The target is a nucleotidyltransferase domain-containing protein from a Candidatus Bathyarchaeota archaeon, possibly just one domain of it.

Target sequence: MQALERYYKAKYERFKSLLKWRDQLPELLEAVRSVLPSAEVYVFGSALRNELTANSDVDILVVSDKALGSQRHKLAVAIEEKLRTPLIFEIHLTMKEKLAWYKKHAKELIPAERLVQELIERRNKD

Starting minibinder sequence: DESLEDLRALMRRQVERMTPEQRERFRAAARRHYRRVLRENGFDPEEVEDSPATEESAYFGLFLNYLLHHPVDPENLEAAVERFFADLERGQ

In silico complex, binder last:
């Protein structure tokens, strides 16, 4: 019984972080840059459409010339290890040649740096 | 922890509006949910004492399970709680 209560509490703590996912983007960008200094980072998927459930992740696209197919899992793990828990991001790594495909097929693909700038501007309106 | 208390207060407000008949139905739903989760995690519900320890804990657990399957506006948890109890009343 205590295990079920810990399970639900952990789910709720993660869900609180998930609902405030924009606040974690500066940390995400720092983590990505520490592993892939020249990478471009985008947000897409259900987070942008207010369609998050407690089981959702925030979809992140990381674009780098170093994201070779054989290295993608290792690179994703390296980035994730630099992030705080709970982990709310689903990291997708790709190379620049595939970015056009994502831009065409994602409903919306927003640079993470733009969302961070919007967050900073919102906080400065105090 | 402070946000947990705010969520519990929202849920308590909804529970306070219930008739005795509604309260029994919601208690029964909470019992079914916990028994289902026990089975999904490899426990035999017949060999485990009834849980959770309080009615509030039961509704909190049910609400968290509801969130696994229903989109939520992150800026309006009150609406999510209201929708949860409405769906529960319909037998969802």
């Amino acid at each position: 019984m205590q295990a079920l209560e810990r399970y639900y509490k952990a789910k709720y703590e993660r869900f609180k972080s998930l609902l405030k996912w924009r606040d974690q983007l500066p940390e995400l960008l720092e983590a990505v840059r520490s592993v892939l200094p020249s990478a471009e980072v985008y947000v897409f998927g259900s987070a942008l459409r207010n369609e998050l459930t407690a089981n959702s992740d925030v979809d992140i696209l990381v674009v780098s010339d170093k994201a070779l197919g054989s290295q993608r899992h290792k690179l994703a793990v390296a980035i994730e290890e630099k992030l705080r828990t709970p982990l709310i991001f689903e990291i997708h790594l790709t190379m620049k040649e595939k970015l056009a495909w994502y831009k065409k097929h994602a409903k919306e693909l927003i640079p993470a740096e733009r969302l961070v700038q919007e967050l900073i501007e919102r906080r400065n309106k105090d | 922890d402070e946000s947990l208390e705010d969520l519990r207060a929202l849920m308590r407000r909804q529970v306070e509006r219930m008739t005795p008949e509604q309260r029994e139905r919601f208690r029964a739903a909470a019992r079914r949910h916990y028994r289902r989760v026990l089975r999904e995690n490899g426990f035999d519900p017949e060999e485990v004492e009834d849980s959770p320890a309080t009615e509030e804990s039961a509704y909190f657990g049910l609400f968290l399970n509801y969130l696994l399957h229903h989109p939520v506006d992150p800026e309006n948890l009150e609406a999510a709680v209201e929708r949860f109890f409405a769906d529960l009343e319909r037998g969802q």

Nothing here comes from a lab measurement: the structures and the effect of each edit are all computed predictions.

## Candidate 1: F43Y + P74G + L77I

In the binder, loop residue Phe43 has no steady target contact, while Pro74 in another loop and Leu77 in helix 4 both rest on target Leu19. The combination is predicted to stabilize the complex and becomes the parent sequence.

Tyr43 packs on target Ala3 and hydrogen-bonds to its backbone, which the added hydroxyl makes possible. Gly74 nearly lets go of Leu19, but Ile77 spans target Tyr12, Phe15 and Leu19. The binder's N-terminus also gains polar contacts, while its Leu64 and Leu68 lose some of theirs. Wider hydrophobic coverage plausibly helps, though no single edit can be credited.

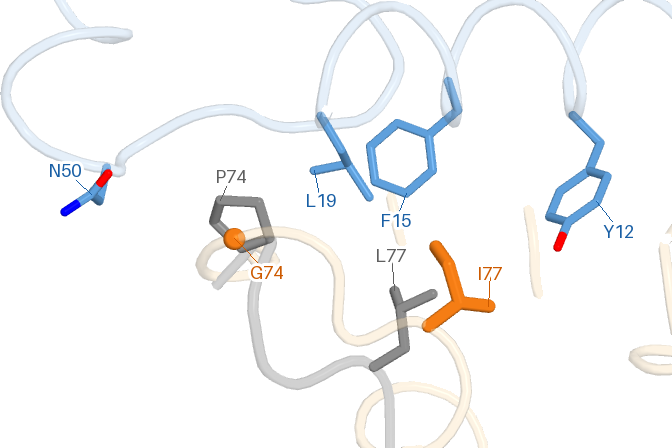
L77I and P74G near target Tyr12, Phe15 and Leu19, with old side chains gray, new ones orange and target residues blue. In every panel, a dashed line is a polar contact in that particular model; the text goes by what most predictions agree on, which may be fewer bonds.

## Candidate 2: L68V

Binder Leu68, in helix 3, packs against the target's loop at Ala54 and Asn55. With valine there, the design scores far below the parent sequence, so leucine stays.

The model cannot place this binder with confidence. Valine is shorter and branches closer to the backbone, but without a reliable pose the cause is unclear.

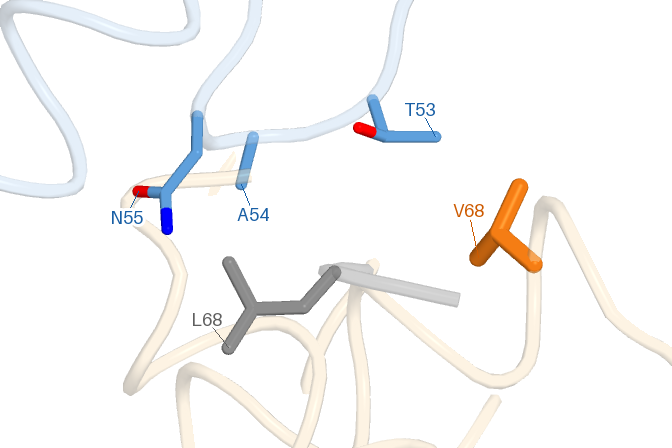
L68V overlaid on the parent's pose, beside target Thr53, Ala54 and Asn55.

## Candidate 3: P71A + E75L

Both edits fall in the binder loop after helix 3, where Pro71 lies against target Glu51 and Thr53, and Glu75 grazes target Leu19 and Lys20. The pair is predicted to destabilize the complex and is dropped.

Leu75 packs on Leu19, but Ala71 keeps only Glu51, and binder Tyr34 loses target Tyr8. Removing proline may loosen the loop, and removing the acid leaves Lys20 without a potential partner. Either could be responsible.

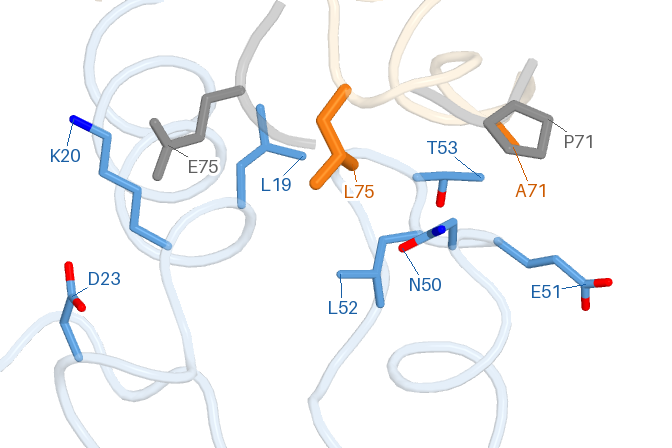
P71A and E75L with target Leu19, Lys20, Glu51 and Thr53.

## Candidate 4: V72N

Val72, in the same binder loop, packs on target Phe15 and Leu19 and makes a backbone-to-backbone hydrogen bond with target Leu52. Asparagine scores far below the parent sequence and is not kept.

No trustworthy pose emerges. The likely problem is burying a polar amide against two hydrophobic side chains that cannot replace its hydrogen bonds to water.

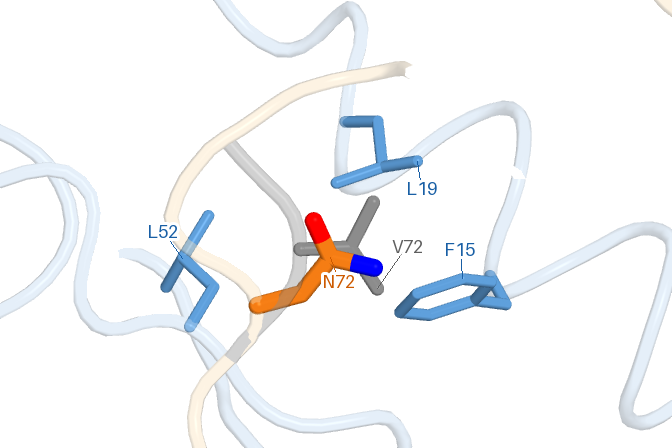
V72N beside target Phe15, Leu19 and Leu52.

## Candidate 5: E2L

Near the binder's N-terminus, Glu2 hydrogen-bonds through its backbone to target Tyr12 and Lys16. The leucine version scores above the parent sequence and replaces it.

Leu2 keeps both bonds, as expected for main-chain contacts. Elsewhere, binder Leu64 regains target Tyr12 and binder Glu75 settles on target Leu19. Leu2 adds no contact itself, so the benefit may be indirect, perhaps from shedding a charge at the edge of a hydrophobic patch.

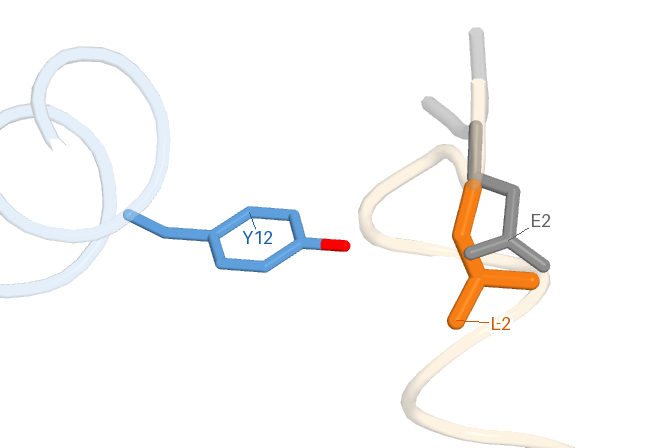
E2L next to target Tyr12.

## Candidate 6: Y34P + T54A + L67I

Binder Tyr34, in helix 2, packs on target Leu4 and Tyr8. In binder helix 3, Thr54 makes no steady contact, while Leu67 packs on target Phe15 and shares a backbone hydrogen bond with target Ala54. These edits are predicted to destabilize the complex severely, and none is retained.

Ile67 preserves leucine's contacts and adds packing on target Ala54, and the binder's new Ala54 stays clear of the target. Pro34 hardly reaches target Leu4 and loses Tyr8, and contacts from binder Asp1, Asn41 and Val72 also disappear. Proline is the main suspect, since it removes an aromatic ring and tends to break helices.

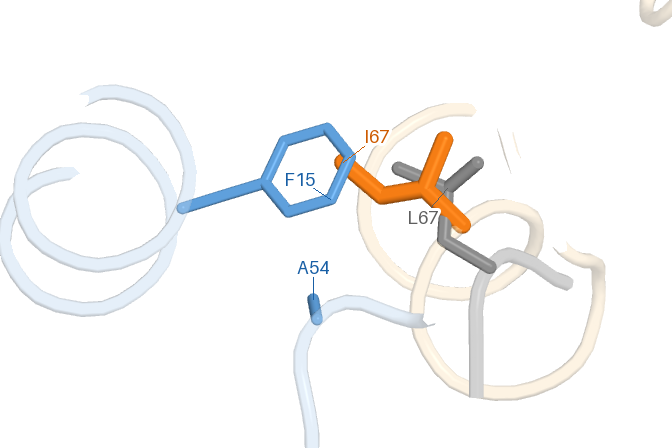
L67I beside target Phe15 and Ala54.

## Candidate 7: L4A

The binder's Leu4, in helix 1, touches target Lys9 and Tyr12. Trimming it to alanine scores about level with the parent sequence, which stays unchanged.

Ala4 still packs on Tyr12 but no longer reaches Lys9. That extra reach apparently contributes little.

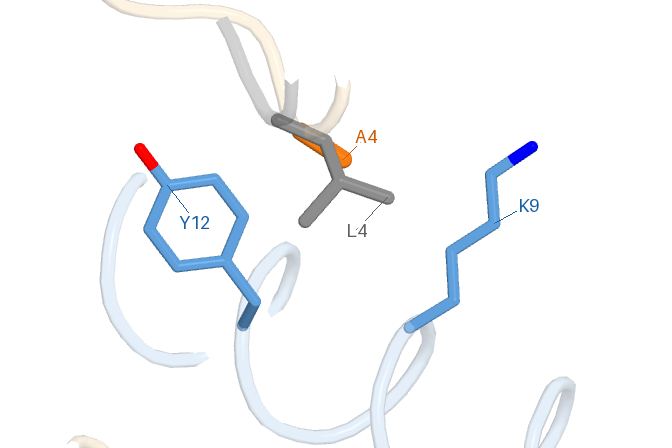
L4A beside target Lys9 and Tyr12.

## Candidate 8: Y34L + E75D

Binder Tyr34 covers target Leu4 and Tyr8, and binder Glu75 now both packs on target Leu19 and forms a salt bridge with target Lys20. This candidate scores far below the parent sequence and is discarded.

Asp75 maintains both interactions, whereas Leu34 only brushes its two partners. Binder Val37, Asn41 and Tyr43 lose contacts too. That points to position 34, where leucine may be too small to seat helix 2, although the edits are not tested separately.

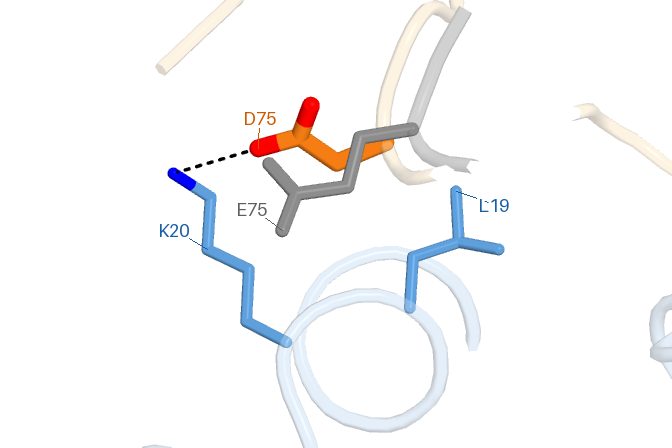
E75D with target Leu19 and Lys20.

## Candidate 9: Y34M + L38I + E75Q

In binder helix 2, Tyr34 and Leu38 both press on target Leu4, with Tyr34 also reaching target Tyr8. Binder Glu75 contacts target Leu19 and Lys20. The prediction is a strongly destabilized complex, so the parent sequence stands.

Met34 holds Leu4 but misses Tyr8, and Ile38 almost loses Leu4. Gln75 still packs on Leu19 and hydrogen-bonds to its backbone, but a neutral amide cannot form the salt bridge. Thinner packing and the missing charge may both contribute.

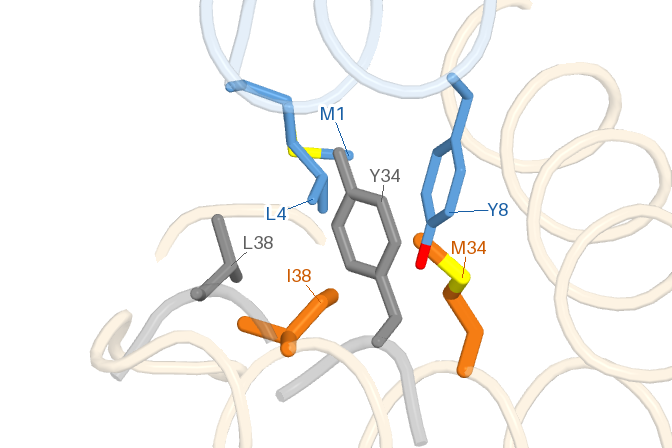
Y34M and L38I facing target Met1, Leu4 and Tyr8.

## Candidate 10: L67E

Binder Leu67 sits on target Phe15, with its backbone bonded to target Ala54. Glutamate scores far below the parent sequence and is rejected.

The model finds no convincing placement for the binder. Pressing a carboxylate against a phenyl ring probably costs a lot in desolvation, with little gained in return.

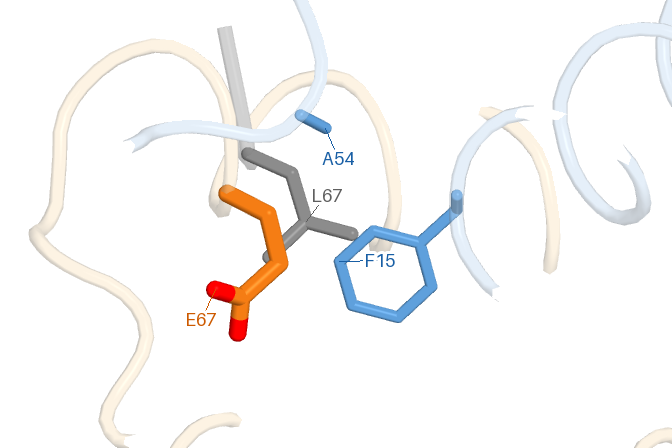
L67E beside target Phe15 and Ala54.

## Candidate 11: F60Q

From binder helix 3, Phe60 packs against target Tyr8 and Tyr12. Glutamine is predicted to destabilize the complex sharply, so phenylalanine remains.

Gln60 makes no lasting target contact. Binder Asp1 also loses its salt bridge to target Lys16, and binder Asn41 leaves target Leu4. A flexible polar chain seems a poor substitute for a ring that fills the space by two tyrosines.

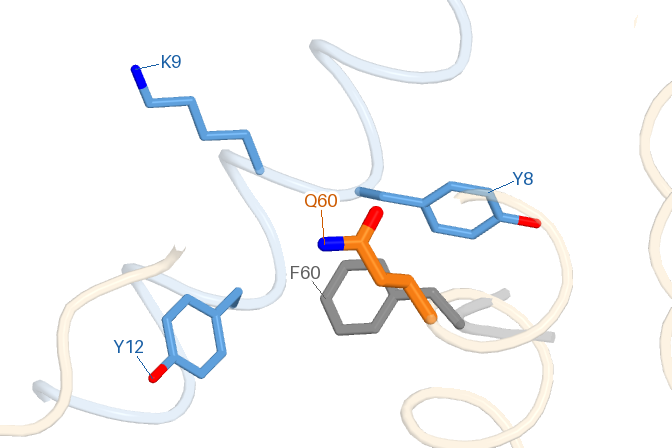
F60Q with target Tyr8, Lys9 and Tyr12.

## Candidate 12: I77Y

Binder Ile77 nestles among target Tyr12, Lys16 and Leu19. With tyrosine in its place, the design scores far below the parent sequence and goes no further.

There is no dependable pose to inspect. A long, rigid phenol may simply not fit a site that accommodates a medium-sized aliphatic side chain.

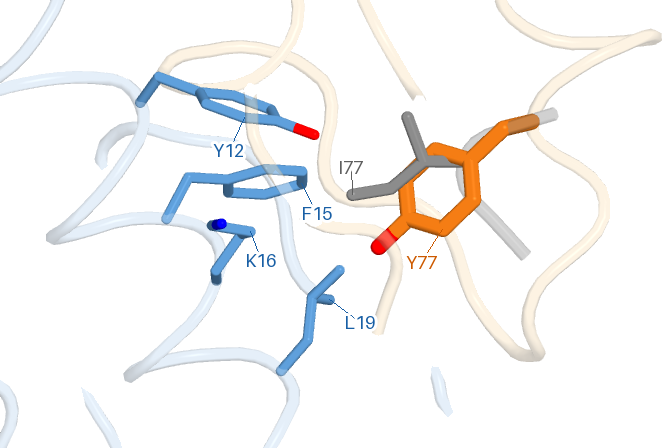
I77Y overlaid on the parent's pose, among target Tyr12, Phe15, Lys16 and Leu19.

## Candidate 13: Y34G + L68R + H69N

Binder Tyr34 rests on target Leu4 and Tyr8. Binder Leu68 packs on target Ala54 and Asn55 and bonds through its backbone to target Thr53, which binder His69 skims. The set is predicted to destabilize the complex heavily and is abandoned.

Arg68 retains Thr53 and Asn55 but not Ala54, and Asn69 has no steady partner. Gly34 leaves Leu4 and Tyr8 almost uncovered. Glycine also favors helices poorly, so it is a likely culprit, though the other edits cannot be cleared.

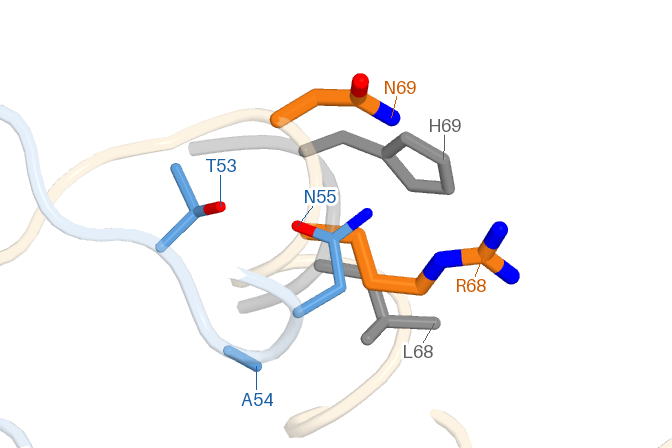
L68R and H69N along target Thr53, Ala54 and Asn55.

## Candidate 14: D1M + L2F + I77V

Binder Asp1 forms a salt bridge with target Lys16, Leu2 makes backbone bonds to target Tyr12 and Lys16, and Ile77 packs on both of those plus target Leu19. The candidate scores far below the parent sequence, which is kept.

Its pose is too uncertain to read. All three edits disturb the surroundings of Lys16, removing a countercharge, adding a ring and shortening a packing side chain, so their effects cannot be separated.

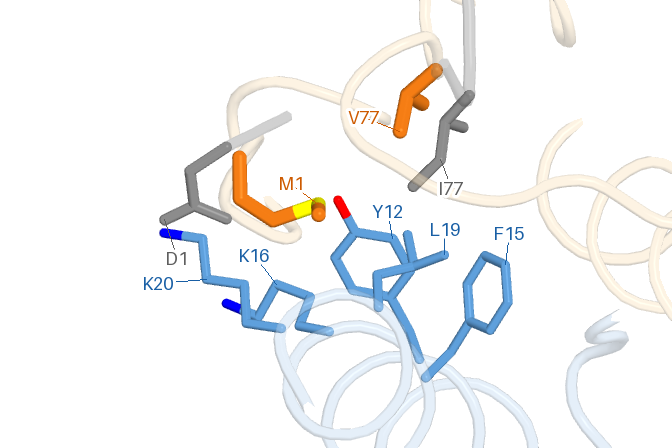
D1M and I77V near target Tyr12, Lys16, Leu19 and Lys20.

## Candidate 15: D1S + N41E + E75N

Binder Asp1 and Glu75 pair with target Lys16 and Lys20 respectively, and binder Asn41, in helix 2, packs on target Leu4. Together the edits are predicted to destabilize the complex greatly, and they are not adopted.

Ser1 scarcely meets Lys16, Asn75 keeps only its packing on target Leu19, and Glu41 leaves Leu4 and just grazes target Tyr7. A new salt bridge from binder Arg8 to target Glu5 and packing of binder Val48 on target Met1 do not compensate. Losing both lysine partners while placing an acid near hydrophobic residues is a plausible explanation.

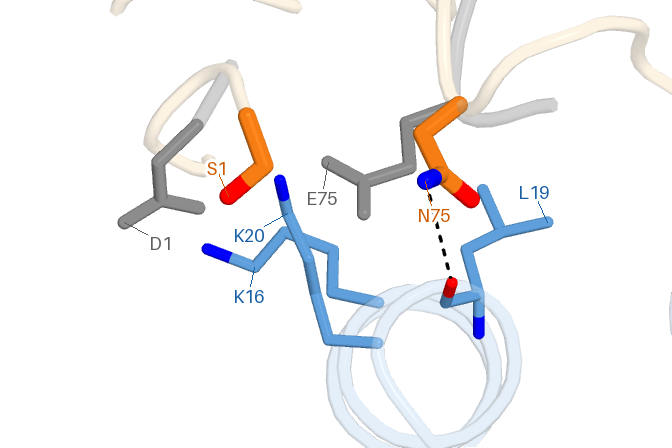
E75N and D1S with target Lys16, Leu19 and Lys20.

## Candidate 16: N41H + L68V

Binder Asn41 touches target Leu4, while binder Leu68 packs on target Ala54 and Asn55 and has a backbone bond to target Thr53. This pair scores above the parent sequence and takes over that role.

His41 reaches target Tyr7 as well as Leu4, probably because its ring offers more packing surface. Val68 keeps Thr53 and Asn55 but gives up Ala54. The same L68V edit fared very badly in candidate 2, before Leu2 and His41 were present, so its effect appears to depend on the background.

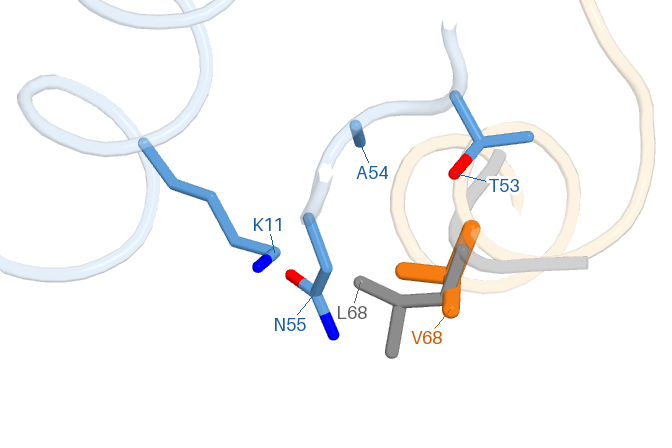
L68V with target Lys11, Thr53, Ala54 and Asn55.

## Candidate 17: I77L

This edit restores the binder's starting residue where Ile77 contacts target Tyr12, Lys16 and Leu19. The predicted stability is essentially unchanged, and isoleucine stays.

Leu77 keeps all three partners and adds target Phe15, while binder Glu75 loses its salt bridge to target Lys20. Either isomer seems to fill the site, which cautions against crediting candidate 1's gain to L77I.

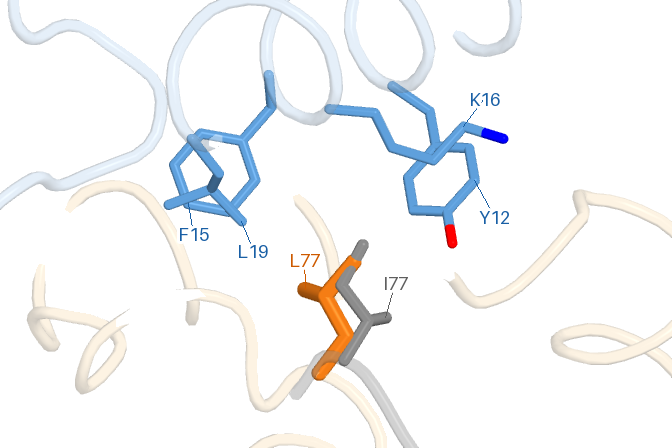
I77L among target Tyr12, Phe15, Lys16 and Leu19.

## Candidate 18: V68L

Binder Val68 packs on target Asn55 and has a backbone bond to target Thr53. Returning to leucine, with His41 left in place, scores below the parent sequence, so valine is retained.

Leu68 recovers packing on target Ala54 but loses the Thr53 bond. This isolates a real predicted preference for valine in this background, perhaps because it lets the backbone sit better against the loop. The contacts do not explain why candidate 2 went the other way.

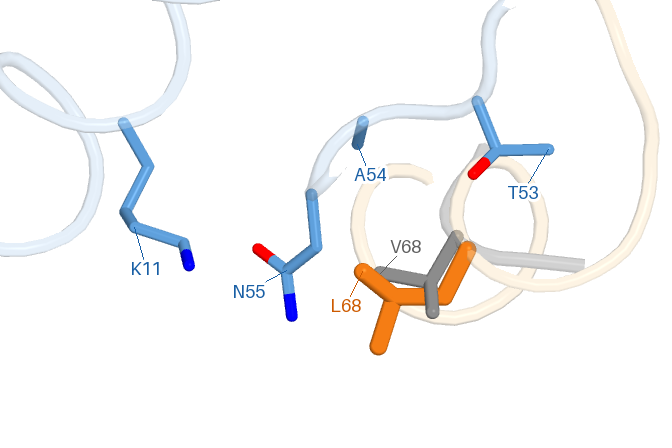
V68L with target Lys11, Thr53, Ala54 and Asn55.

## Candidate 19: S57I

Binder Ser57, in helix 3, lies just within reach of target Glu5 and Tyr8. Isoleucine is predicted to destabilize the complex by a wide margin and is not carried forward.

Ile57 packs on target Met1, Leu4, Glu5 and Tyr8, and binder His33 and Thr54 pick up contacts as well. However, binder Tyr34 loses Tyr8, His41 loses Leu4, and Glu75 loses its salt bridge. The added bulk probably acts as a wedge, displacing contacts that matter more.

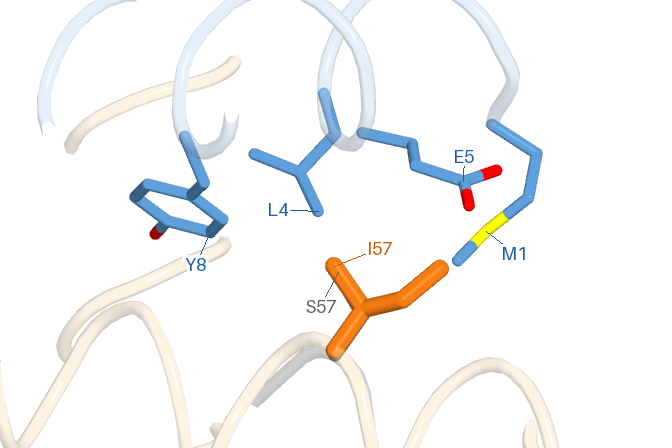
S57I facing target Met1, Leu4, Glu5 and Tyr8.

## What this target favors

The best design is candidate 16, which carries E2L + N41H + F43Y + L68V + P74G + L77I. It scores far above the starting binder and has a confidently predicted interface.

Final sequence: DLSLEDLRALMRRQVERMTPEQRERFRAAARRHYRRVLREHGYDPEEVEDSPATEESAYFGLFLNYLVHHPVDGENIEAAVERFFADLERGQ

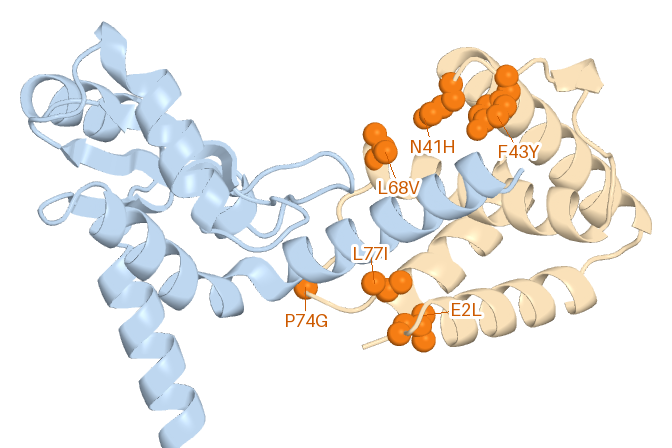
The final complex, with the target pale blue, the binder pale orange and side chains that differ from the start as orange spheres.

The predictions favor hydrophobic coverage along the target's helical face. Target Ala3, Leu4, Tyr7 and Tyr8 are met by binder Tyr34, Val37, Leu38, His41 and Tyr43. Every candidate replacing Tyr34 scores far lower, though always with other edits present. Target Tyr8 and Tyr12 favor an aromatic at binder position 60, supported by Leu64. Target Phe15 and Leu19 favor aliphatic side chains at binder positions 67, 72 and 77, with leucine or isoleucine equally suitable at 77.

Along the target's Glu51 to Asn55 loop, binder Leu67, Val68 and Val72 supply backbone hydrogen bonds while Pro71 packs alongside. Valine is preferred at 68 only in the later background. At the rim, binder Asp1, Arg8 and Glu75 pair with target Lys16, Glu5 and Lys20, although no single edit tests these charges. Binder position 2 does better with leucine than glutamate, and position 4 tolerates alanine.

The predictions argue against polar side chains at binder positions 60, 67 and 72, tyrosine at 77, and extra bulk at 57, where new contacts come at the expense of the existing fit.